Biochemist: The design is a nanobody against a YybH family protein from Flavobacteriaceae.

The target sequence is: MNFINGNITRIVERYTTDAKLFPNDSEIIEGFYDISKHFTMPENVKIVSHKIFPSEIKVVNENAYAYGTYEGTTLTPEGEKISWKGKYVNVWRKENGEWKVYLEIWNSIPL

The starting nanobody is: QVQLVESGGGLVQAGDSLTLSCAASGRISSDYRLGWFRQHPGKEREFVASIRVIGDITYYADSVKGRFTISRDDVKNMVYLQMNSLKPEDTAVYYCAAYEFKHYGPLIHITYYWGQGTQVTVSS

How does it sit?

Structural biologist: All structures and outcomes here are computed, and none is measured. Numbering runs sequentially along each chain, without an antibody scheme. The binder's R33, S50, R52, Y59 and Y99 surround the target's acidic E78 and E80, while framework F37 and F47 rest against target P77. Binder R45 and Y112 meet target E43. In CDR3, F101, P106, L107, I108 and I110 cover largely hydrophobic target surface, including F39, V45, I82 and W84.

Biochemist: What does Y99R do in CDR3?

Structural biologist: It ranks far lower than the start. The tyrosine lies against target E78 and hydrogen-bonds to it, whereas the arginine variant has no reliable pose. A complementary charge apparently cannot replace the ring's fit.

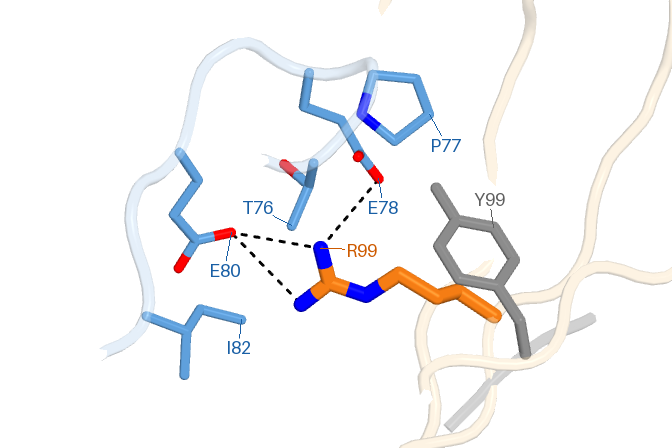
Y99R near target P77, E78 and E80, with the old side chain gray, the new one orange and target residues blue. The close-ups each come from a single predicted structure, whose polar contacts are dashed; the text follows the consensus of the predictions, so the two can differ.

Biochemist: And H103I, in the same loop?

Structural biologist: It ranks about level with the start, which stays the working design. Histidine only grazes target N24 and S108. Isoleucine settles against target I82 and W84, but this hydrophobic contact brings no net gain.

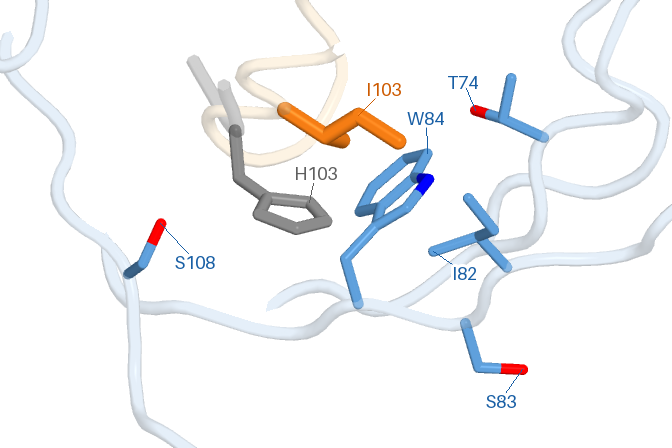
H103I with target I82, W84 and S108.

Biochemist: What about I108L?

Structural biologist: Predicted affinity rises sharply, and this becomes the working design. Leucine keeps the contacts with target T74 and W84 and adds I82. Binder H103 gains target Y70 and K85, while binder P106 leaves target H50 and W84. Branching farther from the backbone probably suits this patch and lets the loop resettle.

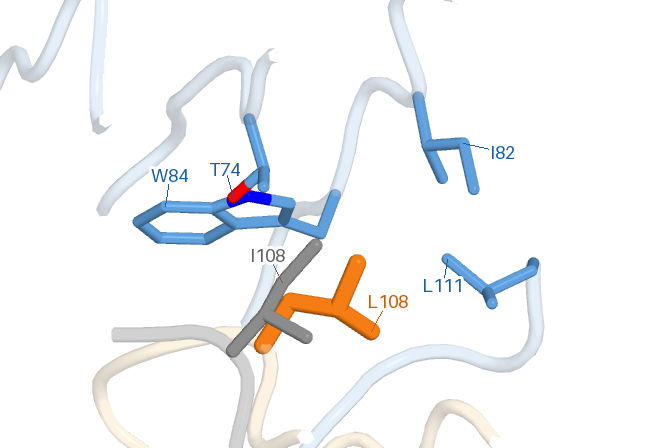
I108L with target T74, I82 and W84.

Biochemist: How does Y59V/I110M fare?

Structural biologist: It scores far below the working design. In CDR2, V59 still touches target E78, and CDR3's M110 adds target P77 to V45. However, binder H103 loses target W84 and K85, and binder Y104 loses its backbone bond to target N24. The loop may be displaced, but neither edit can be singled out.

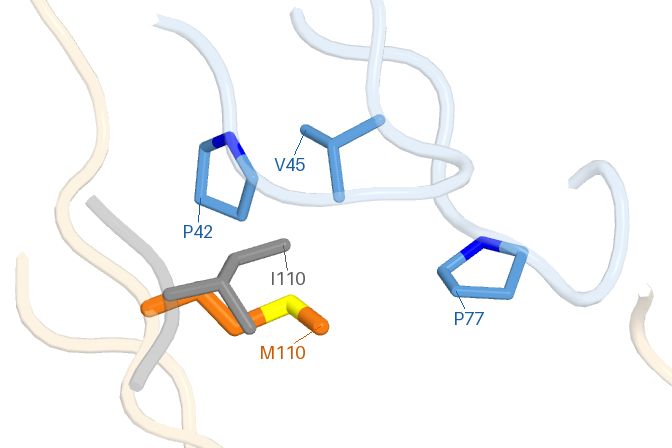
I110M with target P42, V45 and P77.

Biochemist: And Y99S/Y112G?

Structural biologist: The pair ranks much lower, with no dependable pose. It removes the rings that pack and hydrogen-bond at target E78 and around P42 and E43. Small replacements probably leave gaps, though their separate costs are unknown.

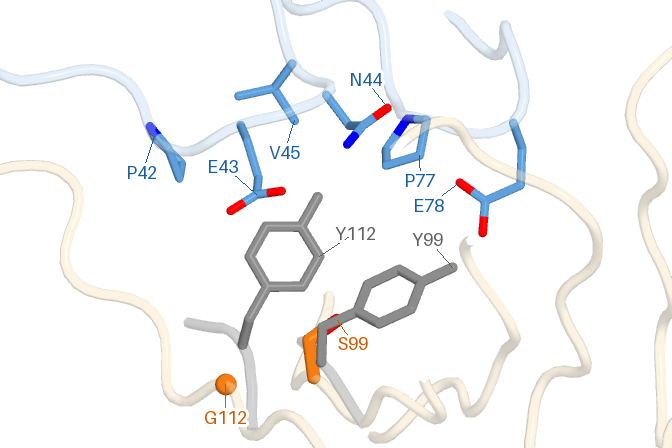
Y99S/Y112G laid onto the earlier pose, with target P42, E43 and E78.

Biochemist: What happens with G105V?

Structural biologist: Predicted binding is weaker. This CDR3 glycine makes a backbone hydrogen bond to target H38, while valine merely brushes H38, F39 and W106. Binder H103 also loses target K85 and S108. New contacts form elsewhere, but the turn may need glycine's flexibility.

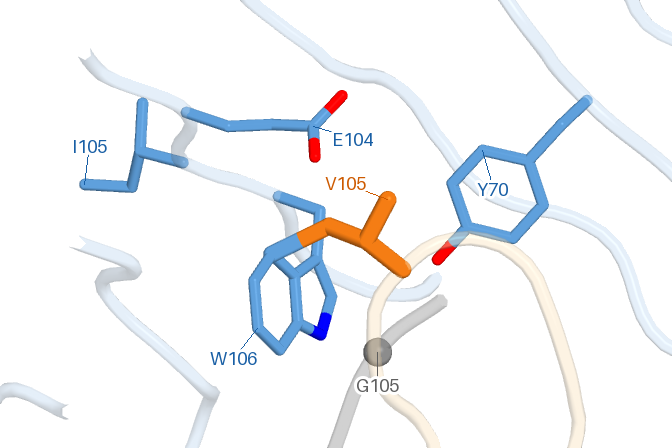
G105V with target Y70, E104 and W106.

Biochemist: What about Y104S/I110V?

Structural biologist: This is expected to enhance affinity, so both edits join I108L in the working design. Serine gives up the tyrosine's contact with target D25 but keeps the backbone bond to N24. Valine touches target P42 as well as V45. Smaller side chains may seat CDR3 more comfortably, though the credit cannot be divided.

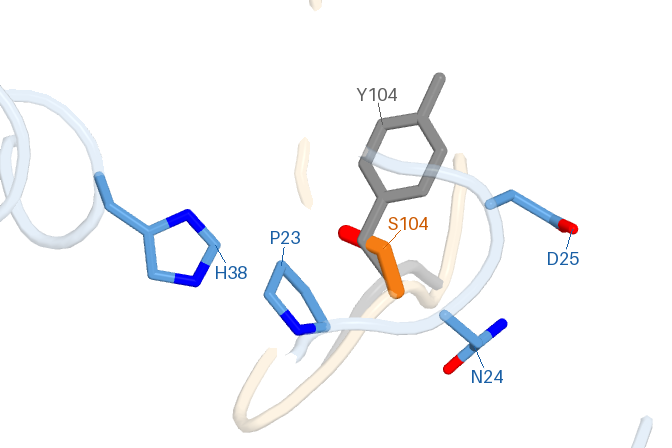
Y104S with target N24, D25 and H38.

Biochemist: How does Y99R behave on this background?

Structural biologist: It scores far below the working design. Again the tyrosine's hold on target E78 goes, and no convincing pose emerges.

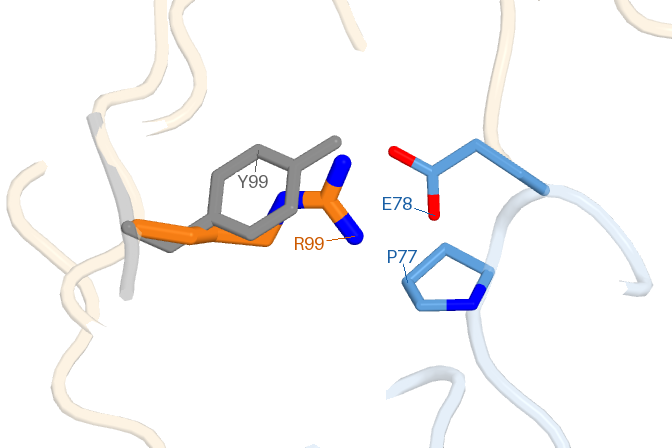
Y99R laid onto the earlier pose, with target P77 and E78.

Biochemist: And S104A/L107I?

Structural biologist: Predicted affinity is essentially unchanged, and the working design stays. Alanine keeps the backbone bond to target N24, suggesting that the hydroxyl is dispensable. Isoleucine covers target F3, I47 and W84 as leucine does. Binder H103 loses backbone bonds and binder W114 gains target E43, with no evident net effect.

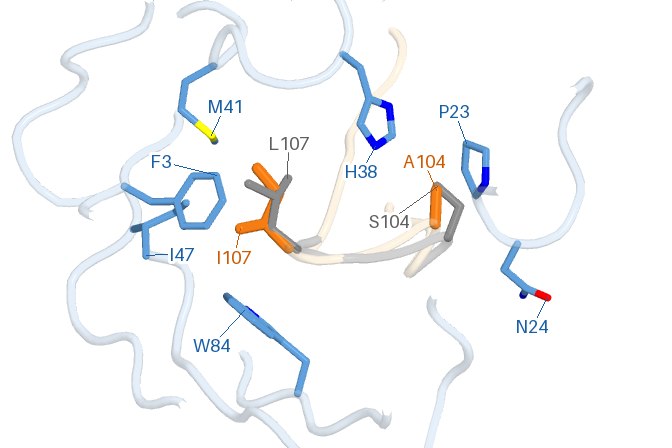
S104A/L107I with target F3, N24, I47 and W84.

Biochemist: What does F101L do?

Structural biologist: Predicted affinity falls steeply. Phenylalanine spans target T76 and I82, but leucine reaches only T76. Binder H103 also loses its hydrogen bonds to target N24 and Y70, so the ring probably braces the neighboring loop.

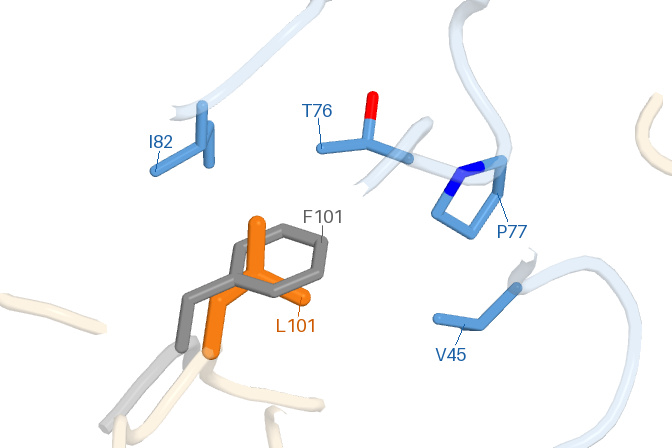
F101L with target T76, P77 and I82.

Biochemist: And S50K, in CDR2?

Structural biologist: It ranks far lower. Serine hydrogen-bonds to target E78. Lysine forms salt bridges with E78 and E80, but the pose shifts, taking binder R33 off E78 and binder F37 off target N44. The long side chain seems to crowd a site that is already well served.

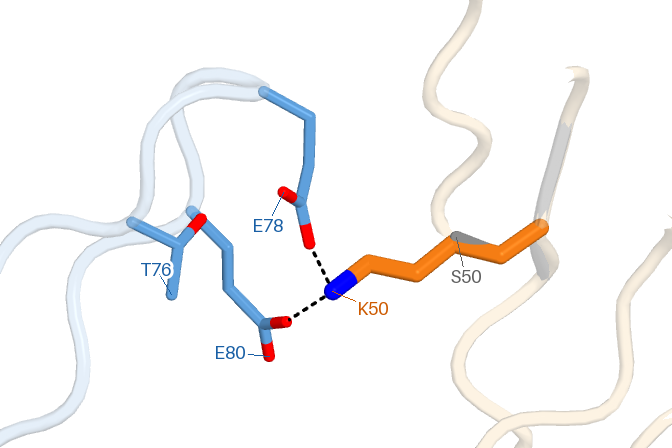
S50K with target T76, E78 and E80, the old binder laid onto the new pose.

Biochemist: What about P106R?

Structural biologist: It is expected to reduce affinity. Proline nestles against target F3, F39 and W106. Arginine keeps W106, adds Y70 and pairs with target E104, yet backbone bonds from binder H103, S104 and G105 disappear. Proline's rigidity may hold that stretch in shape.

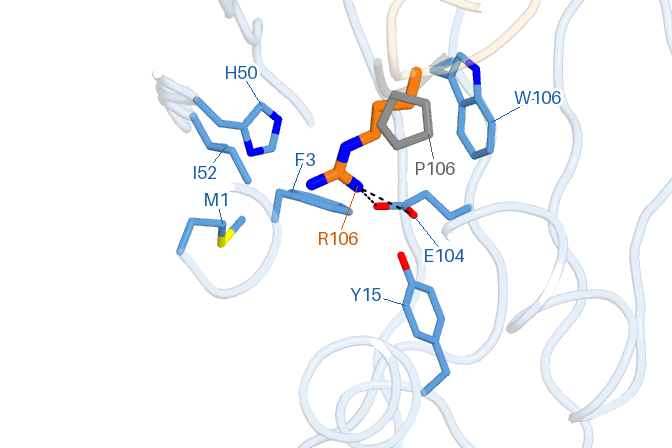
P106R with target F3, E104 and W106.

Biochemist: And Y99R/H103Y?

Structural biologist: Predicted binding is much weaker, and the pose is uncertain. In the working design, Y99 holds target E78, and H103 now hydrogen-bonds to target N24, Y70 and S108 while lying against W84 and K85. Y99R alone has a similar outcome, so this says little about H103Y.

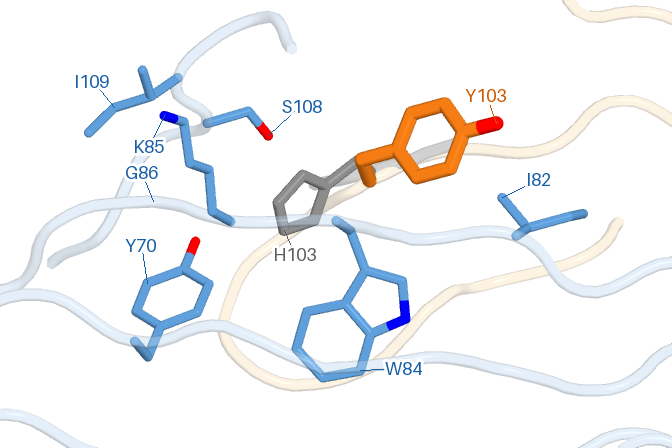
H103Y with target Y70, W84, K85 and S108.

Biochemist: How does P106S fare?

Structural biologist: It scores below the working design. Serine keeps target W106 but loses F3 and F39. The loop forms new hydrogen bonds to target N24 and Y70, while dropping the same backbone bonds as with arginine, which fits a shaping role for proline.

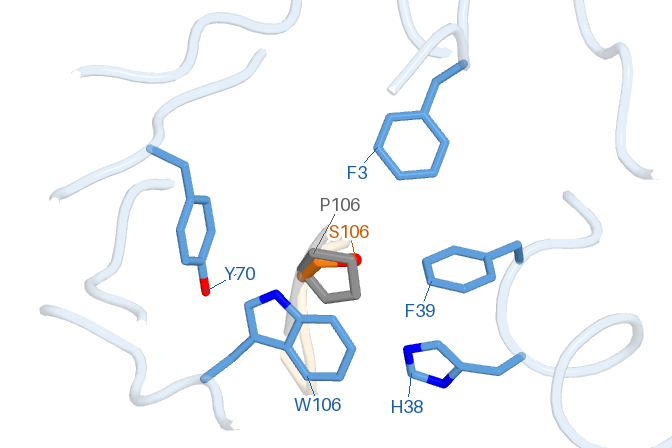
P106S with target F3, F39 and W106.

Biochemist: What about R52L/F101W?

Structural biologist: Predicted affinity falls a long way. Leucine in CDR2 cannot keep the salt bridge to target E80. Tryptophan spreads beyond target T76 and I82 onto P42, V45, P77 and E78, but the pose moves and binder R33 loses E78. Lost charge, added bulk or both could be responsible.

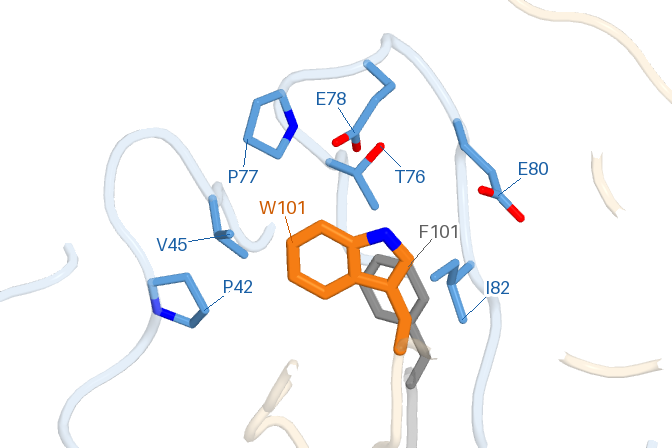
F101W with target V45, T76, P77 and I82.

Biochemist: And R33F, in CDR1?

Structural biologist: It ranks far lower, with no trustworthy pose. Arginine bridges target E78 and E80, and an uncharged ring would leave those carboxylates without a central partner.

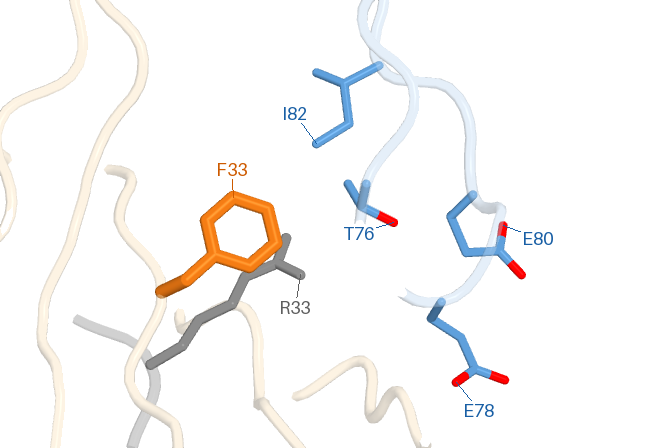
R33F with target E78 and E80.

Biochemist: What happens with R52G/L108V?

Structural biologist: The pair is expected to reduce affinity greatly. Glycine abandons target E80. Valine keeps target T74 but trades I82 and W84 for M41, P42 and I47, and binder F101 also loses I82. Both the acidic and hydrophobic patches lose partners, so either edit could contribute.

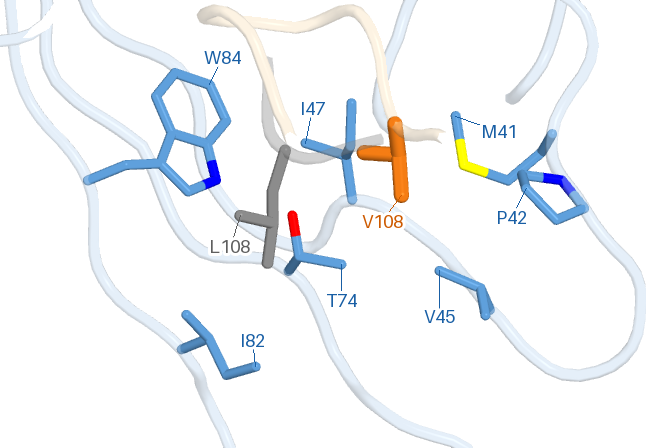
L108V with target P42, I47, T74, I82 and W84.

Biochemist: And P106F?

Structural biologist: Predicted binding is weaker. Phenylalanine keeps all of proline's partners and adds target H50 and Y70. Yet, as with arginine and serine, binder H103 and S104 lose backbone bonds to target S108 and N24. Loop shape appears to matter more here than extra coverage.

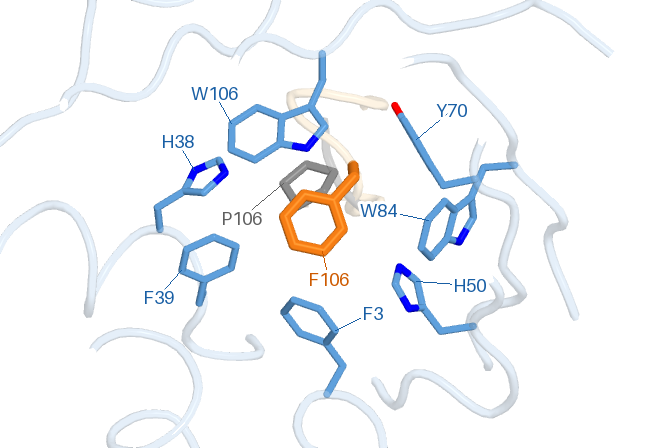
P106F with target F3, F39, H50, Y70 and W106.

Biochemist: What about G105R/L107G?

Structural biologist: It scores below the working design. Arginine keeps the backbone bond to target H38, lies against Y70 and W106, and pairs with E104. Glycine gives up leucine's packing on target F3, I47 and W84. That loss may outweigh the gains, but the edits are not separated.

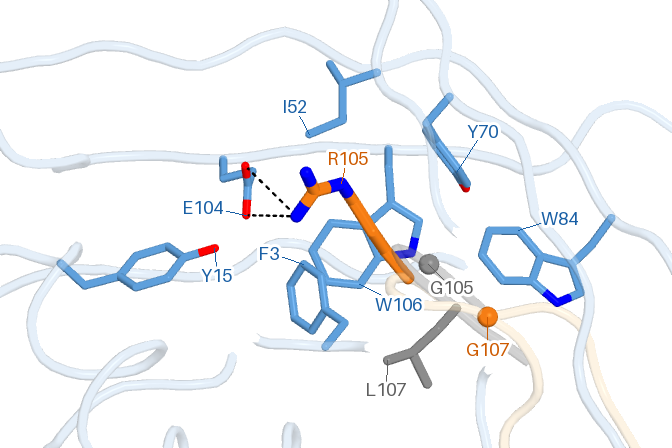
G105R/L107G with target F3, Y70, W84, E104 and W106.

Biochemist: Which design is best overall?

Structural biologist: The one carrying Y104S/I108L/I110V, which ranks far above the start and has a confidently predicted interface.

Its sequence is: QVQLVESGGGLVQAGDSLTLSCAASGRISSDYRLGWFRQHPGKEREFVASIRVIGDITYYADSVKGRFTISRDDVKNMVYLQMNSLKPEDTAVYYCAAYEFKHSGPLLHVTYYWGQGTQVTVSS

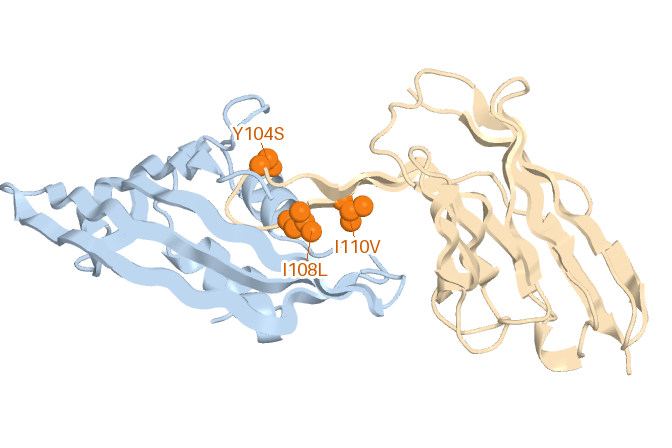
The final complex, with the target pale blue, the binder pale orange and side chains that differ from the start as orange spheres.

Biochemist: So what does this target want from a binder?

Structural biologist: At target E78 and E80, the predictions favor keeping the binder's charged R33, small polar S50 and aromatic Y99. Binder R52 and Y112, the partners of target E80 and E43, also look worth keeping, though they change only in paired edits.

Across the hydrophobic surface, they favor binder F101 against target T76 and I82, and leucine at binder 108 against target T74, I82 and W84. Binder 107 accepts leucine or isoleucine. Serine or alanine suits binder 104, and valine at 110, favored together with S104, fits target P42 and V45. Binder G105 and P106 appear to shape the loop for its backbone bonds.

They disfavor arginine at binder 99, lysine at 50, shrinking F101, removing R33's charge and replacing P106. Extra salt bridges or wider packing bring no predicted benefit here when the existing contacts give way.